Side-chain preferences of a nanobody against an ArsR family regulator

An arginine projects from a loop of the target, a DNA-binding transcriptional regulator of the ArsR family from Actinomycetes, and meets the starting nanobody in two ways, pairing with an aspartate and resting against a leucine. Around it, helices and loops present a mixture of charged and nonpolar side chains.

Target sequence: MTQHTATRDTAPGAPGPEASGAARCPADGTVPGQDGQDGQEVAELSPAVHAFLKALASPARQRVMLLFARGAELTVGQVAEATGLAQPRASEQLAELRRGGILTSRKDGKTVLHRADKRASAAALAELQAYLQHCC

Starting nanobody: QVQLVESGGGVVQPGRSLRLSCAASGFISDNLLMGWYRQAPGKQRELVASIIVLTNYINYADSVKGRFTISRDNSKNTMYLQMNSLKPEDTAVYYCATFILRGRDLPAYWGQGTQVTVSS

Predicted starting complex, target first:
């Protein structure tokens, strides 16, 4: 009755196992070992992760970001058309997504095109994951 | 090429219901968003309800929440809008639309529209 799925590829050059380190959890806002020299345990998320989470925390922005899921490059006007938002509101949502590292933009002539920023998003997600692994 | 055909519009009294249908034909791949939009005389077209295909996330305009329901047929070529408790302010031409990824562009495909009139 045991089900075995063949294990998958491990990317060549995968990092080694994490060096020994105690996981820490900011359970009540108190940072354990605050008075000591117990290393670089971070009590709060970096500004980049804060901006990333803030950008994701809106259902309206979540709907906007999904338009970019498969490599679309869109203007503010195209986003406004798809979402039904007024163009100034769509522009505000796009700016917050850029600040959060979810989108980036480029000029193409006089046009500004937005697209997903997979590298910045992956970096923010990895940092968040590392934080949570230290927290229980 | 993608074609959308709406049906089910008509003239009804306030408080009644209508069900709109949107039949899609043609080659459809990479459909990211489908929705219903409406335009009343002298007003801009507005979103009524949409489905983000990847996640099945459904969004409604505040003015229709609790009264309208968007859905899709299991055959996946037809979208519906069930409109209950219709009000005169729901009077508009209703359009279905789909937004399809083509390369890096997301062109919109629109139906011809179907008239819904709610009056005494």
């Amino acid at each position: 009755m045991t089900q075995h799925t063949a294990t998958r590829d491990t990317a060549p050059g995968a990092p080694g196992p994490e060096a020994s380190g105690a996981a820490r959890c900011p359970a009540d806002g108190t940072v354990p070992g605050q008075d000591g020299q117990d290393g670089q345990e971070v009590a709060e998320l970096s500004p980049a992760v804060h901006a990333f989470l803030k950008a994701l925390a809106s259902p309206a922005r979540q709907r906007v970001m999904l338009l970019f899921a498969r490599g679309a490059e869109l203007t503010v006007g195209q986003v406004a058309e798809a979402t039904g938002l007024a163009q100034p509101r769509a522009s505000e949502q796009l700016a917050e997504l850029r600040r959060g590292g979810i989108l980036t933009s480029r000029k193409d002539g006089k046009t500004v095109l937005h697209r997903a920023d997979k590298r910045a998003s992956a970096a923010a997600l990895a940092e968040l994951q590392a934080y949570l692994q230290h927290c229980c | 090429q993608v074609q959308l055909v709406e049906s089910g519009g008509g003239v009804v009294q306030p408080g009644r219901s209508l069900r709109l249908s949107c039949a899609a034909s043609g080659f459809i791949s990479d459909n990211l968003l489908m929705g219903w939009y409406r335009q009343a005389p002298g007003k801009q077209r507005e979103l009524v309800a949409s489905i983000i295909v990847l996640t099945n996330y459904i969004n409604y305009a505040d003015s229709v929440k609790g009264r309208f329901t968007i859905s899709r047929d299991n055959s996946k070529n037809t979208m519906y809008l069930q409109m209950n408790s219709l009000k005169p302010e729901d009077t508009a031409v209703y359009y279905c639309a789909t937004f399809i990824l083509r390369g890096r562009d997301l062109p919109a495909y629109w139906g011809q529209g179907t008239q819904v009139t709610v009056s005494s």

All structures and outcomes here are computed, with each verdict resting on a prediction and none on an experiment. Residues are numbered sequentially along each chain, without an antibody numbering scheme.

The loop arginine is R70, and its nanobody partners are D30 in CDR1 and L101 in CDR3. CDR2 faces target R63 and L66, while CDR3 and several framework residues cover much of the stretch from target A72 to T83. Each design is compared with the current lead, initially the starting nanobody.

1. Y57F, in CDR2, is predicted to be neutral and is not retained. The tyrosine lies against target R63 and hydrogen-bonds to it, whereas phenylalanine keeps only the packing. The hydroxyl therefore appears to contribute little.

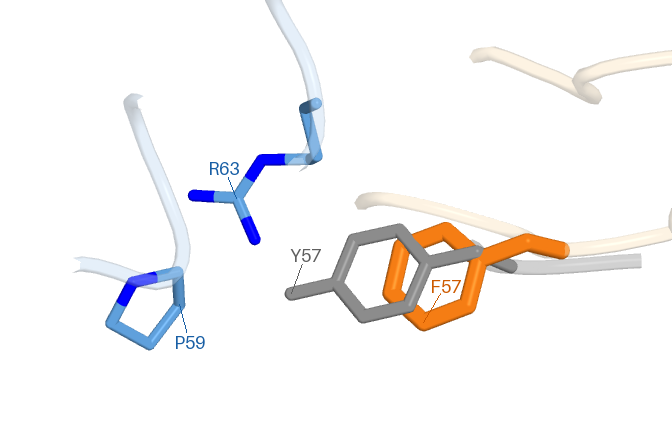
Y57F beside target P59 and R63, with the old side chain in gray, the new one in orange and target residues in blue. These views use one predicted model apiece and draw its polar contacts as dashes; only those that persist from model to model count as bonds in the text.

2. With D105Y, in CDR3, the nanobody is predicted to bind more weakly, and the aspartate stays. D105 hydrogen-bonds to target Q78. A bulky ring may be unable to reproduce that short polar contact, but the variant cannot be placed reliably on the target.

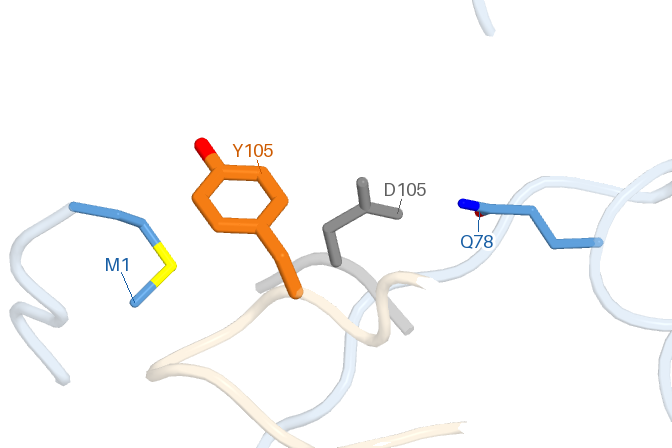
D105Y, shown with target M1 and Q78.

3. F99L, also in CDR3, is predicted to be deleterious and is set aside. The phenylalanine rests on target E81 and A82, in a helix. Leucine is hydrophobic too, but may cover this surface less well than a flat ring; its own placement is uncertain.

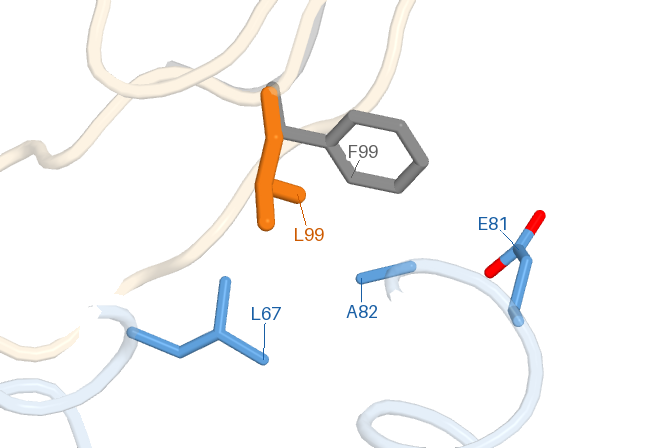
The F99L variant laid onto the earlier design's pose, with target L67, E81 and A82.

4. D105E is predicted to weaken binding, leaving the current lead unchanged. Glutamate keeps the carboxylate that bonds to target Q78 but extends it by one methylene, and no dependable pose results. Negative charge alone seems insufficient here.

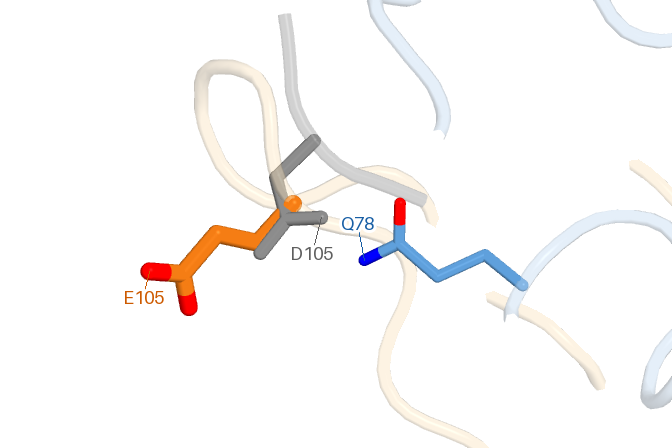
D105E next to target Q78.

5. The D105L design is also predicted to bind more weakly and is dropped. Leucine branches as aspartate does, but its side chain cannot hydrogen-bond to target Q78. That loss is a plausible cause, although the modelled complex is too uncertain to confirm it.

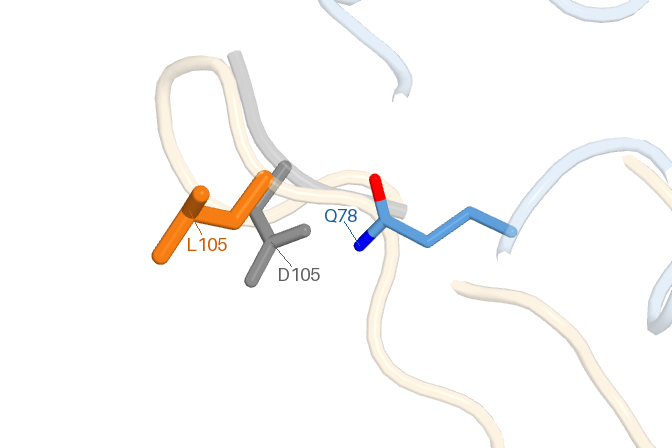
Target Q78 and the D105L substitution.

6. R104Y, in CDR3, is predicted to be deleterious, so the arginine remains. R104 engages target E73 through packing, a salt bridge and a hydrogen bond between backbones. Tyrosine cannot supply the positive charge, which may be why this design finds no well-defined position on the target.

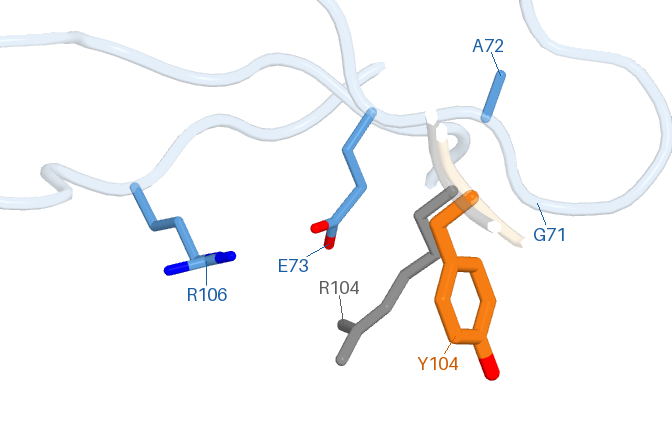
R104Y with target G71, A72, E73 and R106.

7. R104K is predicted to be neutral, and the current lead stands. Lysine preserves all three interactions with target E73 and avoids the arginine's close approach to the like-charged target R106, to no evident advantage. Taken with the tyrosine result, this suggests that a flexible, positive side chain is what matters.

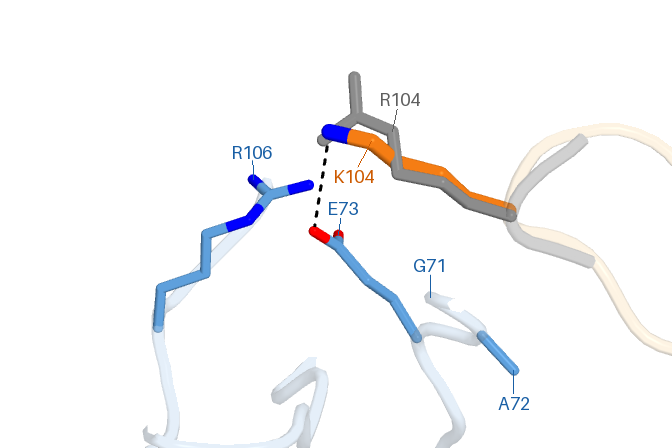
R104K alongside target G71, A72, E73 and R106.

8. With Y57D, in CDR2, the nanobody is predicted to bind far more tightly, and this design becomes the current lead. The tyrosine's packing and hydrogen bond with target R63 give way to only a glancing contact, so direct contacts do not explain the gain. Attraction between the carboxylate and the arginine, which can act across a gap, is a reasonable inference, since neither tyrosine nor phenylalanine offers a negative charge.

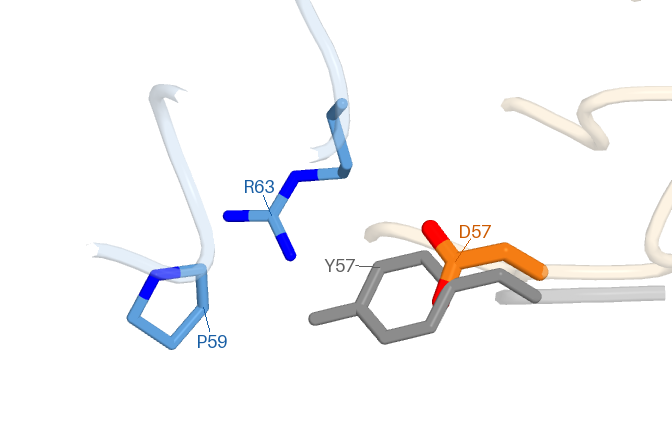
Y57D near target P59 and R63.

9. L32P, in CDR1, is predicted to be strongly deleterious and is rejected. In the current lead, L32 lies against target R70, whereas proline makes no lasting contact with the target. Proline also restricts the backbone and lacks an amide hydrogen, so it may distort the loop.

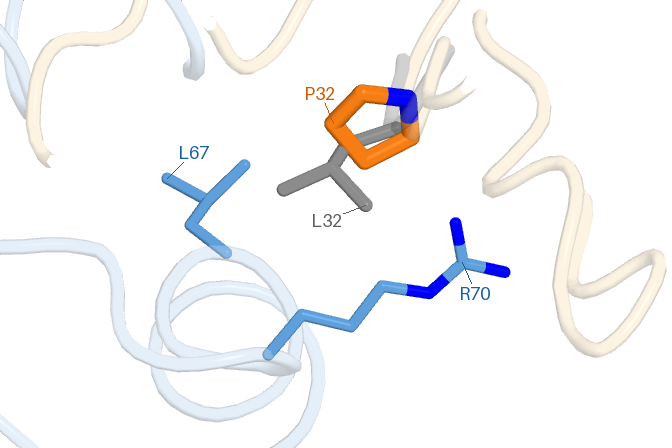
L32P with target L67 and R70.

10. The L32N design is predicted to bind more weakly, and leucine is kept. Asparagine, similar in size but polar, likewise loses the contact with target R70. Both results point to a role for nonpolar packing, with backbone strain perhaps accounting for the heavier cost of proline.

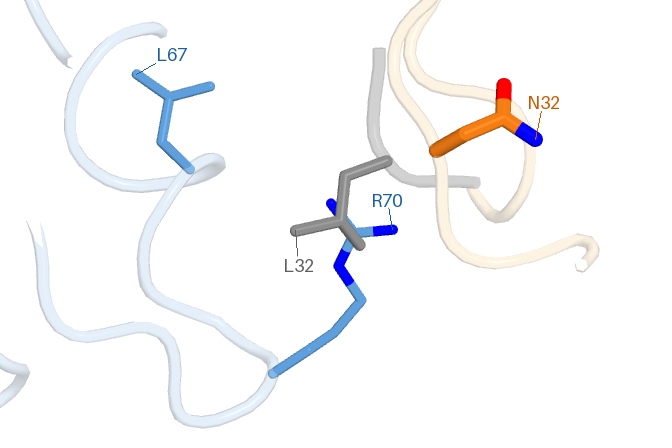
L32N beside target L67 and R70.

11. F99K, in CDR3, is predicted to weaken binding greatly and goes no further. A flexible, charged chain replaces the ring that covers target E81 and A82, and no trustworthy pose emerges. Lysine could in principle pair with E81, but that apparently cannot make up for the aromatic surface.

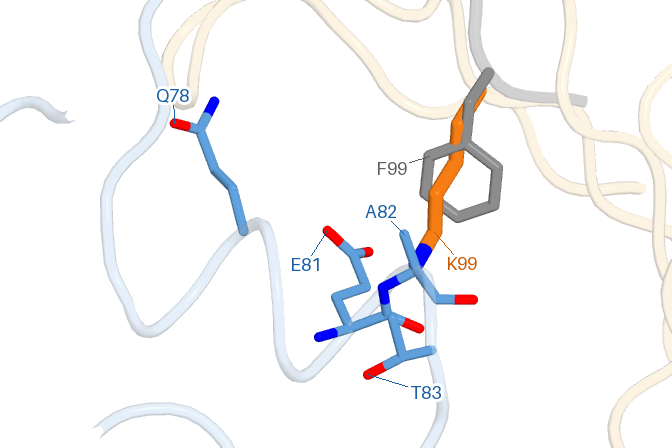
The F99K variant laid onto the earlier design's pose, with target Q78, E81, A82 and T83.

12. F99L, now in a nanobody carrying D57, is predicted to be strongly deleterious and is again discarded. The binder adopts a different pose, in which L99 touches target L132 instead of E81 and A82. This shift suggests that the phenylalanine helps to hold the nanobody at its original site.

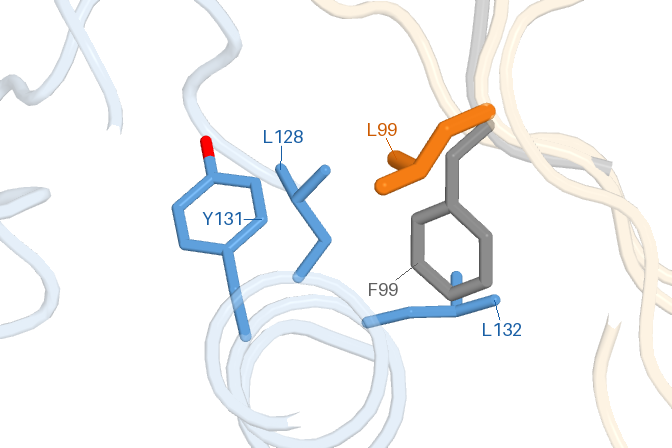
F99L with the old binder laid onto the new pose, showing target L128, Y131 and L132.

13. L54Y, in CDR2, is predicted to be beneficial and joins Y57D in the current lead. The leucine has no persistent target contact, while tyrosine reaches target A69 and hydrogen-bonds to the backbone of target L66, a role suited to a long ring with a polar tip. Elsewhere, nanobody L32 and Y37 gain packing with target L67 and A82, respectively, and target R63 gains a hydrogen bond with nanobody N59 while losing contact with I52. These adjustments may share in the benefit.

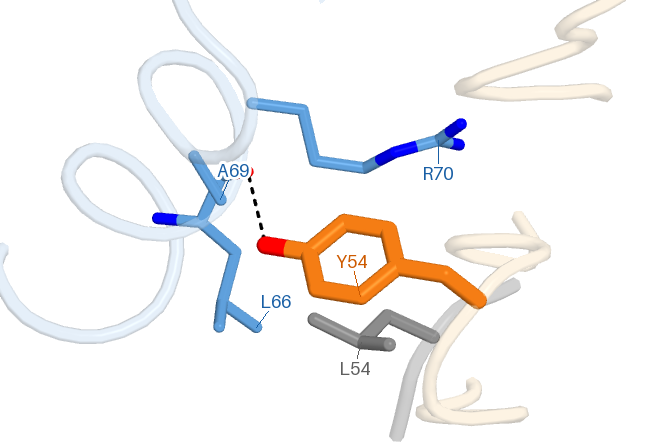
L54Y among target L66, A69 and R70.

14. With D105G, in CDR3, predicted binding is weaker, so the substitution is not adopted. Glycine gives up the hydrogen bond to target Q78, makes no stable contact in its place and may loosen the loop. Since larger replacements also fare worse, the position seems to suit aspartate's combination of length and polarity.

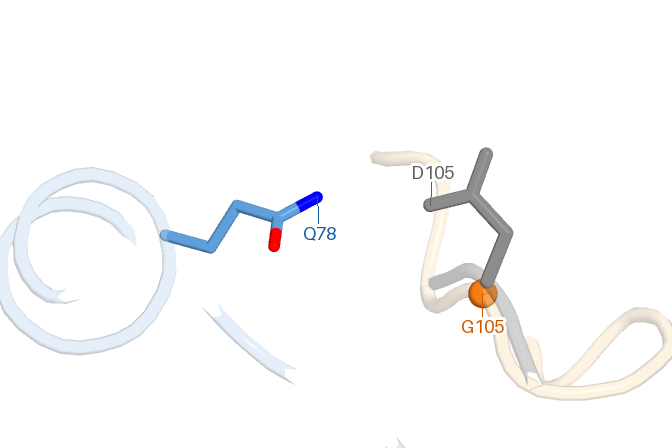
D105G, shown with target Q78.

15. The T55V design, altered in CDR2, is predicted to bind more tightly and becomes the current lead. Threonine makes no consistent target contact, but valine, with a methyl in place of the hydroxyl, settles against the nonpolar target L66. At target R63, nanobody I52 regains its packing and D57 forms a salt bridge, while the N59 hydrogen bond is lost. The gain may reflect both the hydrophobic contact and the closer charge pair.

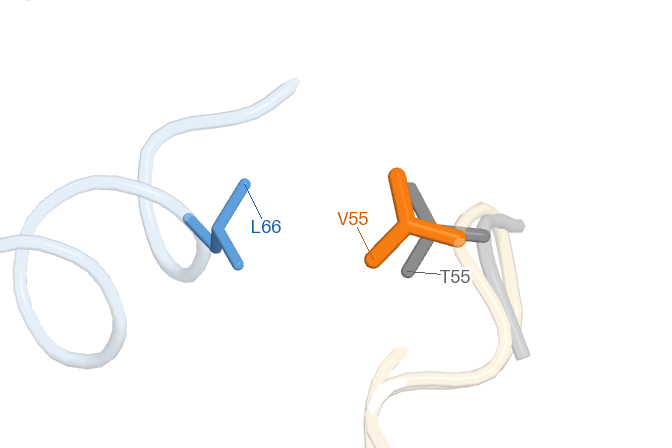
T55V next to target L66.

The best design overall carries L54Y, T55V and Y57D, all in CDR2. It is predicted to bind far more tightly than the starting nanobody, and its interface is modelled with confidence.

Final nanobody: QVQLVESGGGVVQPGRSLRLSCAASGFISDNLLMGWYRQAPGKQRELVASIIVYVNDINYADSVKGRFTISRDNSKNTMYLQMNSLKPEDTAVYYCATFILRGRDLPAYWGQGTQVTVSS

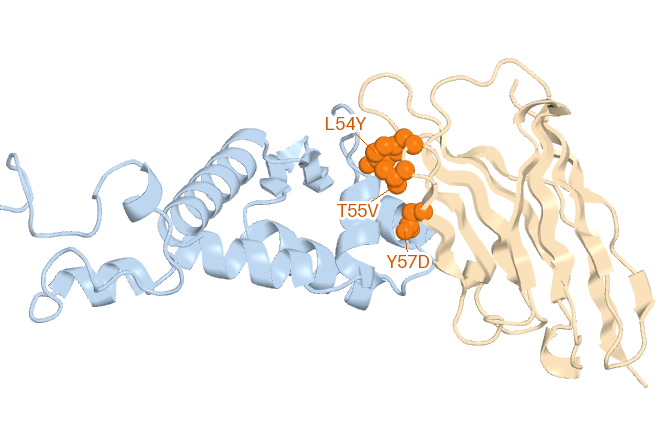
The whole final complex, with the target in pale blue, the nanobody in pale orange and the side chains that differ from the start as orange spheres.

Against this target, the predictions favor a CDR2 that complements both the charged and the nonpolar parts of the helical surface: aspartate at 57 opposite target R63, valine at 55 against target L66, and tyrosine at 54 reaching target A69 and the L66 backbone. In CDR1 they favor leucine at 32, which lies against target L67 in the final complex. In CDR3 they favor phenylalanine at 99 over target E81 and A82, and arginine or lysine at 104 to pair with target E73. Aspartate is preferred at 105, although its bond to target Q78 is not among the final contacts. Nanobody D30, Y37, I52, N59, L101, L106 and W110 complete the modelled interface, but their preferences remain untested.

The predictions disfavor proline or asparagine at nanobody position 32, loss of the ring at 99, an uncharged aromatic at 104, and either enlarging or removing the side chain at 105.